# Changes to a minibinder against Babesia programmed cell death protein 5

The target was programmed cell death protein 5 from Babesia, possibly a single domain of it.

Target sequence: MDGMDFNAAAQNAQATAQNKQEEEAKRESLMEARRMTLRTLLTVEAQERLNRIAIVKPDKALKIENYLLQTVFAAGRRNKMDDSELKHLIEVMSGGNTSTISNIKVCCIIR

Starting binder sequence: HPSDKELFRYLYSLFQKIIKAIEGGGSKERFERVLRRLKRAEKEMDPDTPENQKEFVRLQISFIEKRLKRMDNQ

Here is the predicted structure of the unmutated complex.
Amino acid sequence: MDGMDFNAAAQNAQATAQNKQEEEAKRESLMEARRMTLRTLLTVEAQERLNRIAIVKPDKALKIENYLLQTVFAAGRRNKMDDSELKHLIEVMSGGNTSTISNIKVCCIIR
Amino acid sequence: HPSDKELFRYLYSLFQKIIKAIEGGGSKERFERVLRRLKRAEKEMDPDTPENQKEFVRLQISFIEKRLKRMDNQ
Repeated sequence: MDGMDFNAAAQNAQATAQNKQEEEAKRESLMEARRMTLRTLLTVEAQERLNRIAIVKPDKALKIENYLLQTVFAAGRRNKMDDSELKHLIEVMSGGNTSTISNIKVCCIIR
Repeated sequence: HPSDKELFRYLYSLFQKIIKAIEGGGSKERFERVLRRLKRAEKEMDPDTPENQKEFVRLQISFIEKRLKRMDNQ
């Protein structure tokens, strides 16, 4: 009886490991798609700035990336956001004054 | 440019379908359908289309083709 229980447990552990590996591959695919999208939105220098922030303050970088993907990218820019534009956006987000960014930056992005 | 915004919204909707297909363990058929639409959009897009939108289409195509090749190798 114990040998049958061990075999079932071993098969369950293998199936669990395969499911975990599949979920990790899915997560990596989603992160690649996210990075791919950001690459089309940002110049190389802007990407480097965001990468540096991600190393030091990963939670801050995640908030910036989500805003870029959900608001700036979704608005459909004709050209990539450069380092100066990204730096200014981050400063406004850190200041918490959304009325200024809404009145000026949103108009520029939409136009 | 208004036509650029309409194209972008379409491309963005296709990208969301790719994301949902990945999240739901989508079938090869789902990825192939989106791929056909992306290739049609690439062929029919205006030559004046902004370069970042052209890059977005090409990267989506490359991403799906890589995934389909991996599915074929299993």

All structures and binding effects described here were inferred by computation, and none was observed experimentally.

## The binder's two contact helices

Step 1 changed isoleucine 19 to valine in helix 1 of the starting binder, which served as the first template. Ile19 had rested against target Leu30. The model expected binding to fall, and the template was kept. The variant could not be placed reliably on the target. Valine is one carbon shorter and may have reached Leu30 less well.

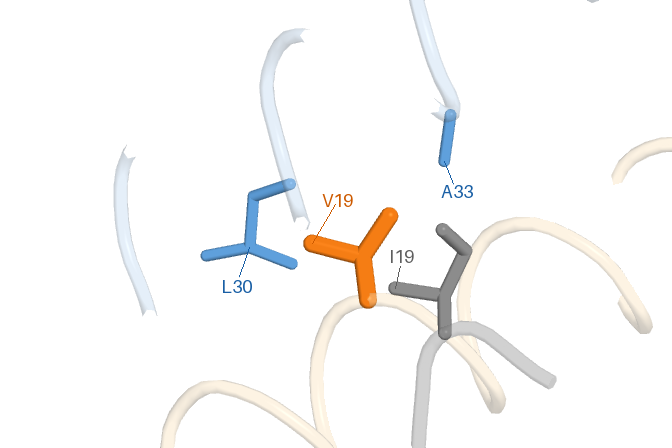
Isoleucine 19 to valine near target Leu30 and Ala33, with the old side chain in gray, the new one in orange and target residues in blue. Only one of the repeated predictions is pictured each time, with dashes for its possible hydrogen bonds; the text counts only contacts that most of the models share.

Step 2 changed phenylalanine 15 to glutamine, glutamate 23 to tyrosine, aspartate 48 to tryptophan and leucine 59 to lysine. On the target, Phe15 had touched Ala33, Glu23 had met Leu30 and made a backbone hydrogen bond with Lys26, Asp48 had grazed Arg78, and Leu59 had covered Met36. Predicted binding strength seemed far lower than the template's, and the set was dropped. No dependable pose emerged. Polar groups at two nonpolar contacts were a plausible, though unisolated, cause.

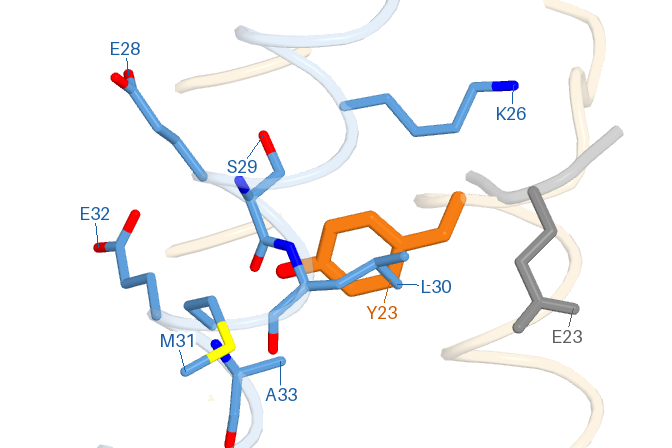
Glutamate 23 to tyrosine, overlaid on the earlier pose, near target Lys26, Ser29 and Leu30.

Step 3 changed serine 62 to glutamate in helix 3, where Ser62 had made no lasting target contact. The change was predicted to make binding tighter, and the variant became the template. Glu62 also stayed clear of the target, while binder Phe15 gained target Met36 and binder Phe63 lost target Ser29. These contacts did not explain the gain, though glutamate's greater helix propensity may have helped.

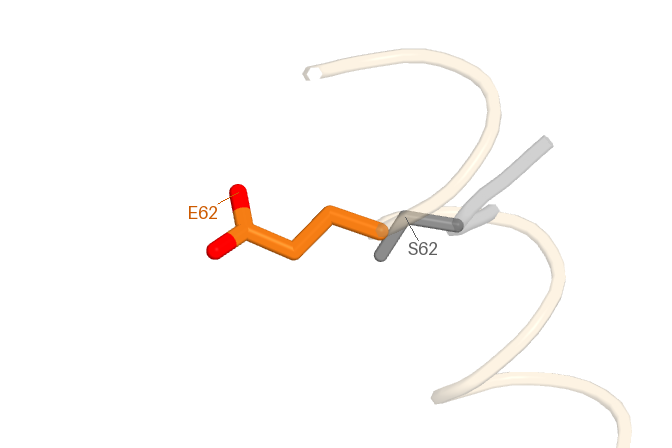
Serine 62 to glutamate, with no target residue close enough to be drawn.

## The surface around target Phe73

Step 4 changed phenylalanine 8 to isoleucine and phenylalanine 15 to methionine. In helix 1, Phe8 had lain against target Phe73, Ala74 and Gly76, and Phe15 against target Ala33, Met36 and Ile109. The pair was predicted to underperform the template by a wide margin and was discarded. Ile8 retained only Gly76, Met15 lost Ile109, and binder Tyr12 parted from Ala74. The smaller side chains probably covered less nonpolar surface.

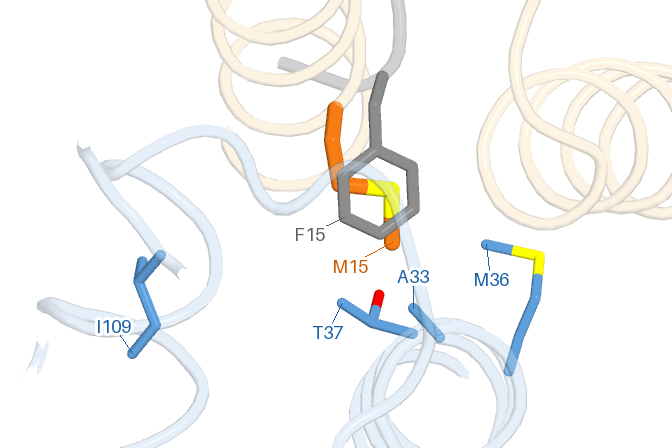
Phenylalanine 15 to methionine near target Ala33, Met36, Thr37 and Ile109.

Step 5 changed tyrosine 12 to lysine in helix 1, where the ring had touched target Phe73 and Ala74. The model expected binding to hold roughly steady, so the template stayed. Lys12 still met Phe73 and hydrogen-bonded to the backbone of Ala74, while binder Phe56 gained target Met36. Lysine's hydrocarbon stem and polar tip apparently compensated for the ring.

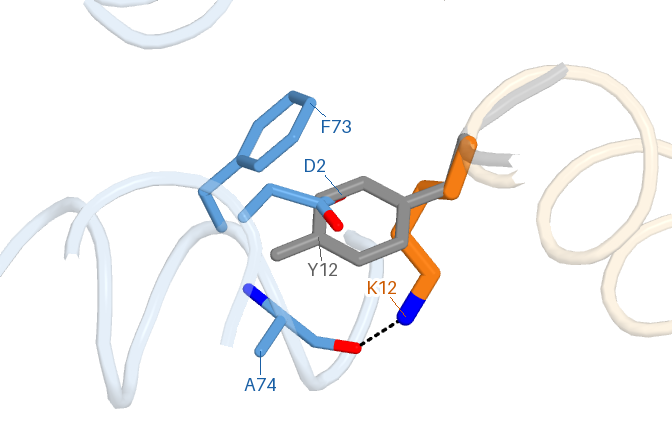
Tyrosine 12 to lysine, with the old binder overlaid on the new pose, near target Phe73 and Ala74.

Step 6 changed phenylalanine 56 to tyrosine in helix 3, where Phe56 had sat against target Thr40 and Phe73. Computed binding strength seemed lower than the template's, and the change was set aside. Tyr56 kept both partners and added target Thr37. The extra contact may not have repaid the cost of removing water from a hydroxyl group.

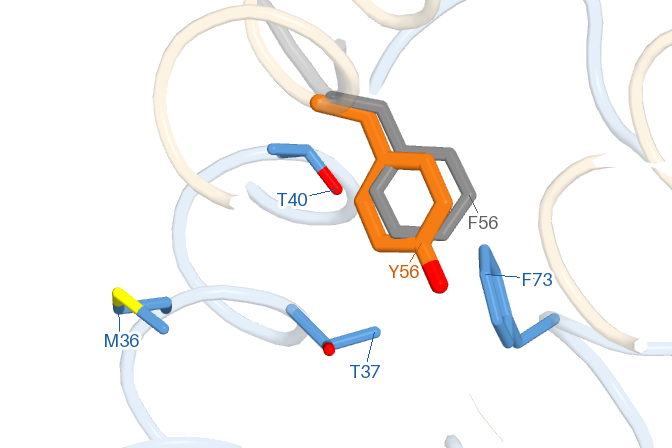
Phenylalanine 56 to tyrosine near target Met36, Thr37, Thr40 and Phe73.

Step 7 changed tyrosine 12 to lysine, glutamine 53 to tryptophan, phenylalanine 63 to leucine and arginine 67 to asparagine. On the target, Tyr12 had touched Phe73 and Ala74, Gln53 had skimmed Arg77, Phe63 had covered Glu32, Ala33 and Met36, and Arg67 had hydrogen-bonded to Ser29. Together the changes were expected to make binding much tighter, and all entered the template.

Trp53 lay against target Gly76 and hydrogen-bonded to the backbone of Arg77, Lys12 behaved as in step 5, and Leu63 and Asn67 kept their predecessors' partners. Binder Glu62 and Lys66 gained packing against target Met36 and Glu32, respectively, while Phe8 lost Ala74 and Phe15 lost Met36. Tryptophan's broad ring and hydrogen-bond donor plausibly suited the exposed target loop, but its contribution was not isolated.

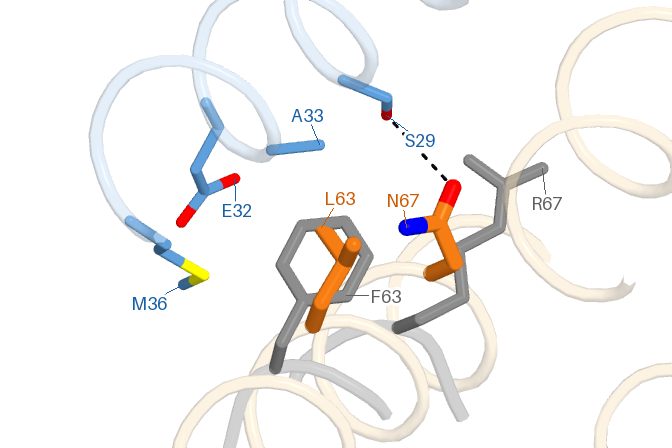
Phenylalanine 63 to leucine and arginine 67 to asparagine near target Ser29, Glu32, Ala33 and Met36.

## The loop after helix 1 and the helical faces

Step 8 changed glycine 25 to lysine in a binder loop that had only brushed target Lys26. The variant was predicted to match the template approximately and was not adopted. Lys25 found no stable partner, consistent with a position outside the main interface.

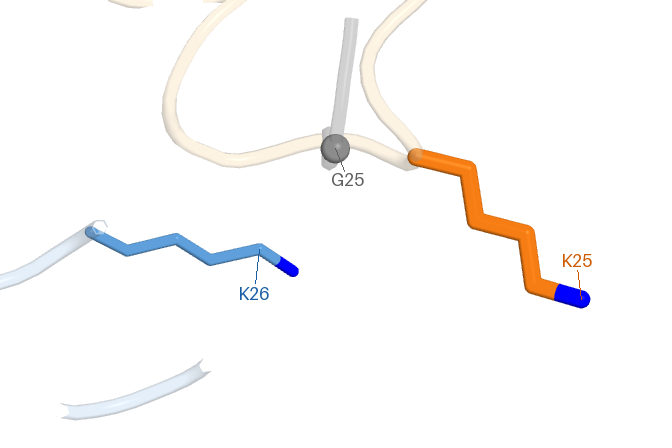
Glycine 25 to lysine near target Lys26.

Step 9 changed phenylalanine 8 to lysine, leucine 59 to histidine, glutamate 62 to arginine and leucine 63 to methionine. Phe8 had touched target Phe73 and Gly76. The other three had surrounded target Met36, with Glu62 near the like charge of Glu32 and Leu63 also meeting Glu32 and Ala33. The model expected binding to fall sharply, and the template stood. The binder's placement became uncertain. Any relief of charge repulsion was perhaps outweighed by lost nonpolar packing at positions 8 and 59.

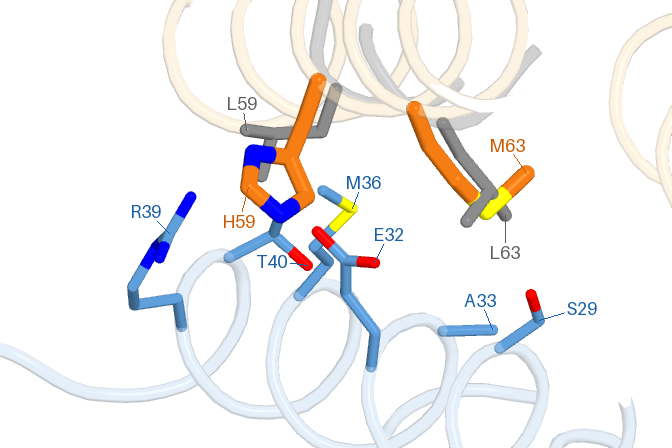
Leucine 59 to histidine and leucine 63 to methionine, overlaid on the earlier pose, near target Glu32, Ala33, Met36 and Arg39.

Step 10 changed phenylalanine 8 to leucine, glutamine 16 to valine, glutamate 23 to tryptophan and phenylalanine 56 to asparagine. Both phenylalanines had contacted target Phe73, Gln16 had grazed target Ile110, and Glu23 had met target Lys26 and Leu30. Modelled binding strength seemed far below the template's, and the set was rejected. No reliable arrangement was found, possibly because both rings facing Phe73 were removed together.

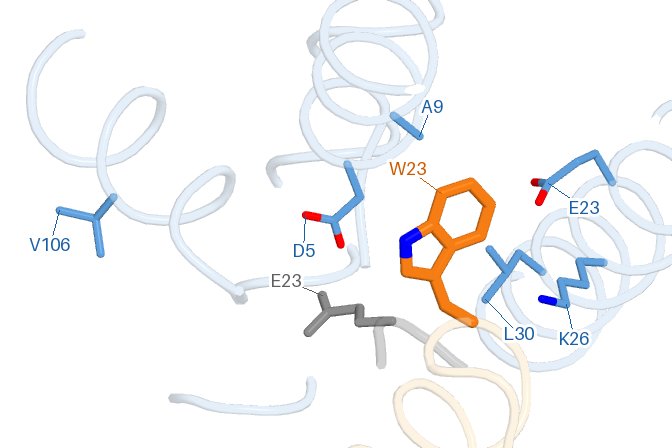
Glutamate 23 to tryptophan near target Lys26, Leu30 and Val106.

Step 11 again changed phenylalanine 56 to tyrosine, in a template where Phe56 had touched only target Phe73. Adding the change was predicted to make binding weaker, and phenylalanine stayed. Tyr56 reached target Thr40 as well as Phe73. As in step 6, the site appeared to prefer a ring without a hydroxyl.

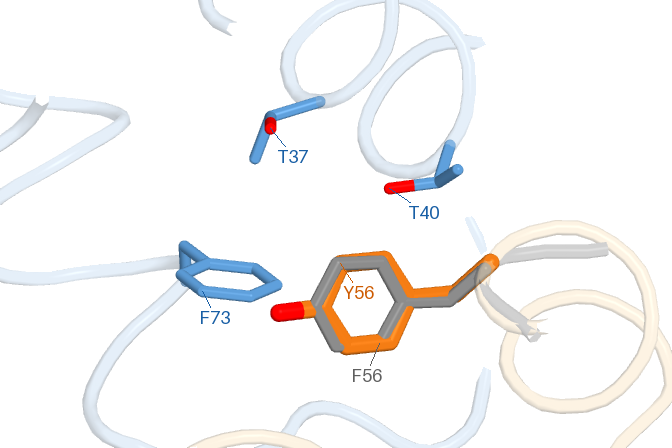
Phenylalanine 56 to tyrosine near target Thr37, Thr40 and Phe73.

Step 12 changed glutamate 23 to proline and leucine 59 to arginine. Glu23 had engaged target Lys26 and Leu30 from the end of helix 1, and Leu59 had rested on target Met36. In predicted binding, the pair fell far short of the template and was dropped. The complex was poorly defined. Proline could have distorted the helix, or arginine could have brought an unwelcome charge against Met36.

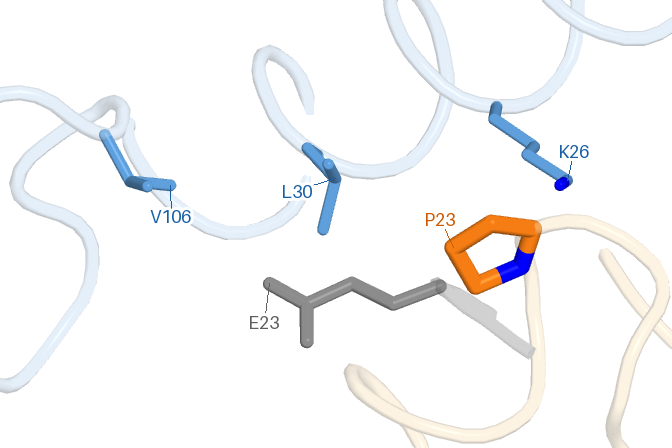
Glutamate 23 to proline, overlaid on the earlier pose, near target Lys26, Leu30 and Val106.

Step 13 changed glutamate 23 to lysine and phenylalanine 56 to tyrosine. Glu23 had touched target Lys26 and Leu30, and Phe56 target Phe73. The model expected binding to fall, so neither change was kept. Lys23 preserved the backbone hydrogen bond and the Leu30 contact, and Tyr56 again added target Thr40. Tyrosine alone had given a comparable result, suggesting that the charge reversal mattered little.

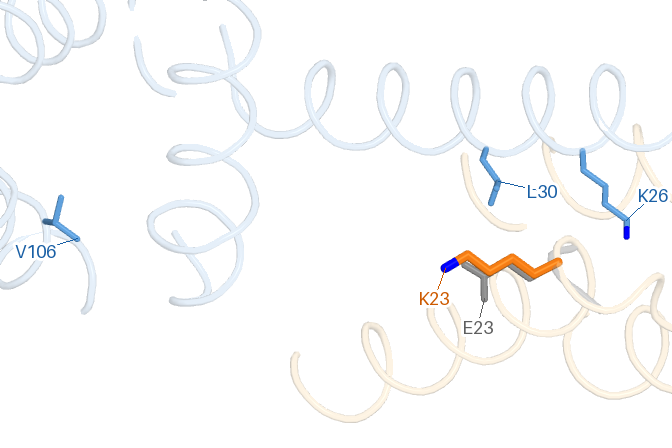
Glutamate 23 to lysine near target Lys26, Leu30 and Val106.

Step 14 changed phenylalanine 8 to glutamate, lysine 12 to isoleucine, glutamate 23 to lysine and glycine 25 to serine. On the target, Phe8 had covered Phe73 and Gly76, Lys12 had engaged Phe73 and Ala74, Glu23 had met Lys26 and Leu30, and Gly25 had brushed Lys26. Predicted binding strength seemed far lower, leaving the template unchanged.

Glu8 merely skimmed target Gly76, Arg77 and Arg78, and Ile12 touched Phe73 and Ala74 without a hydrogen bond. The backbone bond to target Lys26 passed from binder position 23 to Gly24, and binder Trp53 shifted from Gly76 to Phe73. Losing the Phe8 ring was a likely contributor.

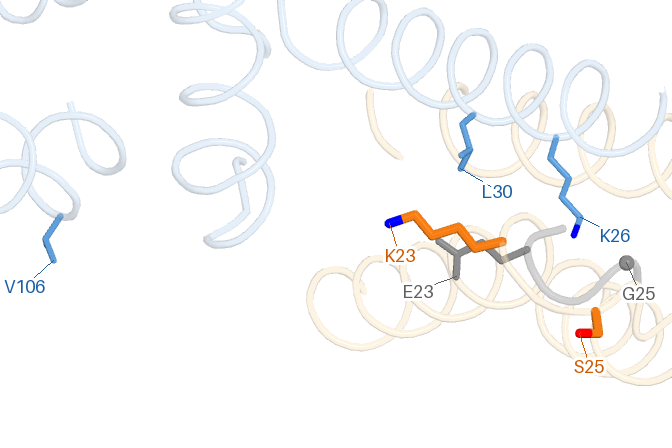
Glutamate 23 to lysine and glycine 25 to serine near target Lys26, Leu30 and Val106.

## The surface around target Ala33 and Met36

Step 15 changed phenylalanine 15 to tryptophan, where Phe15 had touched target Ala33, Ile109 and Ile110. The change was expected to make binding weaker and was not retained. Trp15 kept Ala33 but exchanged both isoleucines for target Phe73, and binder Asn52 gained target Lys80. The larger ring perhaps fitted this space less well.

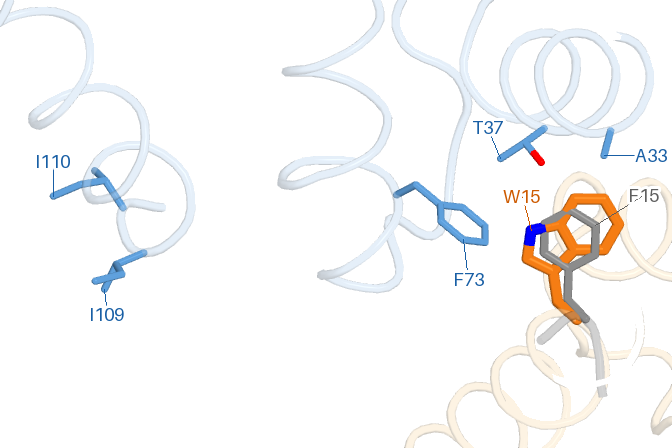
Phenylalanine 15 to tryptophan near target Ala33, Phe73, Ile109 and Ile110.

Step 16 changed phenylalanine 15 to isoleucine and glutamate 55 to arginine. Phe15 had the same partners as before, while Glu55 in helix 3 had touched target Thr40 and formed a salt bridge with target Lys80. The pair was predicted to underperform the template greatly and was discarded. No trustworthy pose resulted. Arginine would have faced a like charge at Lys80, although losing the ring could also have mattered.

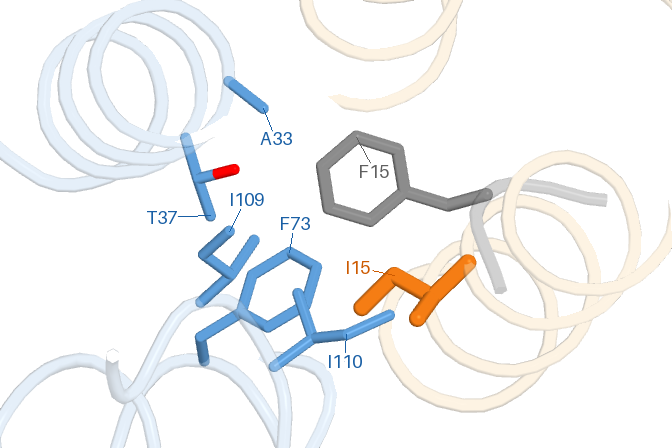
Phenylalanine 15 to isoleucine, overlaid on the earlier pose, near target Ala33, Ile109 and Ile110.

Step 17 changed glutamate 55 to tyrosine and leucine 63 to glutamate. Glu55 had engaged target Thr40 and Lys80, and Leu63 target Glu32, Ala33 and Met36. The model expected binding to drop steeply, and the template remained. The variant's position on the target was unresolved. Removing the salt bridge and placing an acid beside Glu32 were both plausible causes.

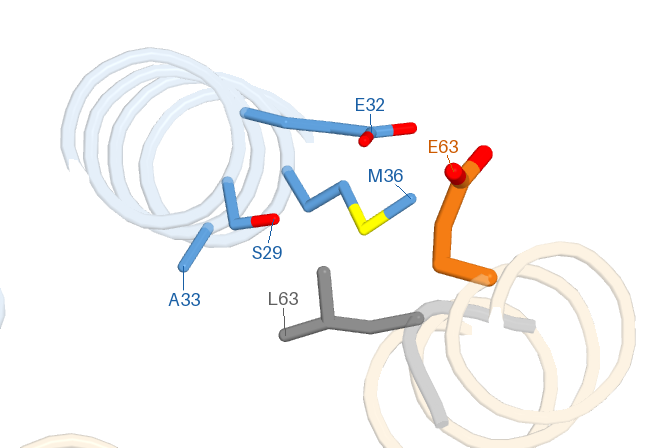
Leucine 63 to glutamate, overlaid on the earlier pose, near target Ser29, Glu32, Ala33 and Met36.

Step 18 changed glycine 25 to lysine and glutamine 60 to methionine. Gly25 had brushed target Lys26, and Gln60 in helix 3 had lacked a consistent partner. Computed binding strength seemed higher than the template's, and both changes were adopted. Met60 settled against target Met36, while Lys25 remained unengaged. Binder Asn52 gained a hydrogen bond to the target Thr40 backbone, though Lys12 lost Phe73 and Phe15 lost Ala33. Because Lys25 alone had been neutral, methionine's nonpolar packing probably supplied the gain.

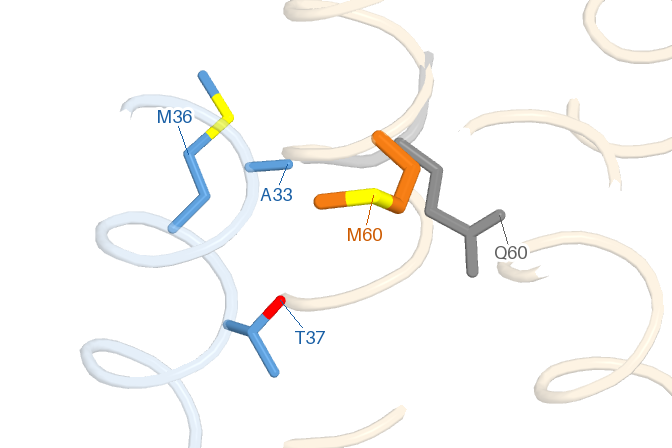
Glutamine 60 to methionine near target Ala33, Met36 and Thr37.

## The whole interface

The step 18 variant was the best design overall, with a confidently modelled interface and far stronger predicted binding than the starting binder. It carried Lys12, Lys25, Trp53, Met60, Glu62, Leu63 and Asn67.

Final binder sequence: HPSDKELFRYLKSLFQKIIKAIEGKGSKERFERVLRRLKRAEKEMDPDTPENWKEFVRLMIELIEKNLKRMDNQ

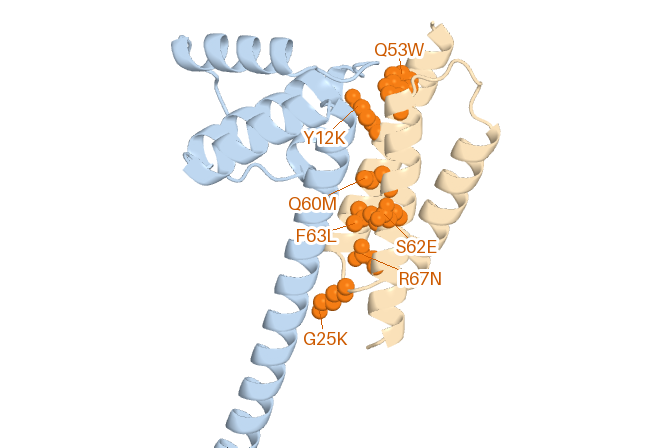
The whole final complex, with the target in pale blue, the binder in pale orange and side chains that differ from the start as orange spheres.

The predictions favored nonpolar cover over three target sites: binder Phe8 and Phe56 on Phe73, Leu59, Met60 and Leu63 around Met36, and Ile19 and Ile22 on Leu30. Binder Trp53 lay along the target loop from Gly76 to Arg78. Around these sat salt bridges from binder Asp4, Glu55 and Lys66 to target Arg78, Lys80 and Glu32, respectively, and hydrogen bonds from binder Lys12, Glu23, Asn52, Trp53 and Asn67. Some of these residues, including Asp4, Ile22, Asn52 and Lys66, were never varied.

Binder positions 12 and 25 tolerated lysine, whereas the predictions disfavored valine at 19, tyrosine at 56 and tryptophan at 15. They also argued against replacing Phe8 or Glu55, or putting polar or charged side chains at 59 or an acid at 63, although that evidence came only from combined changes.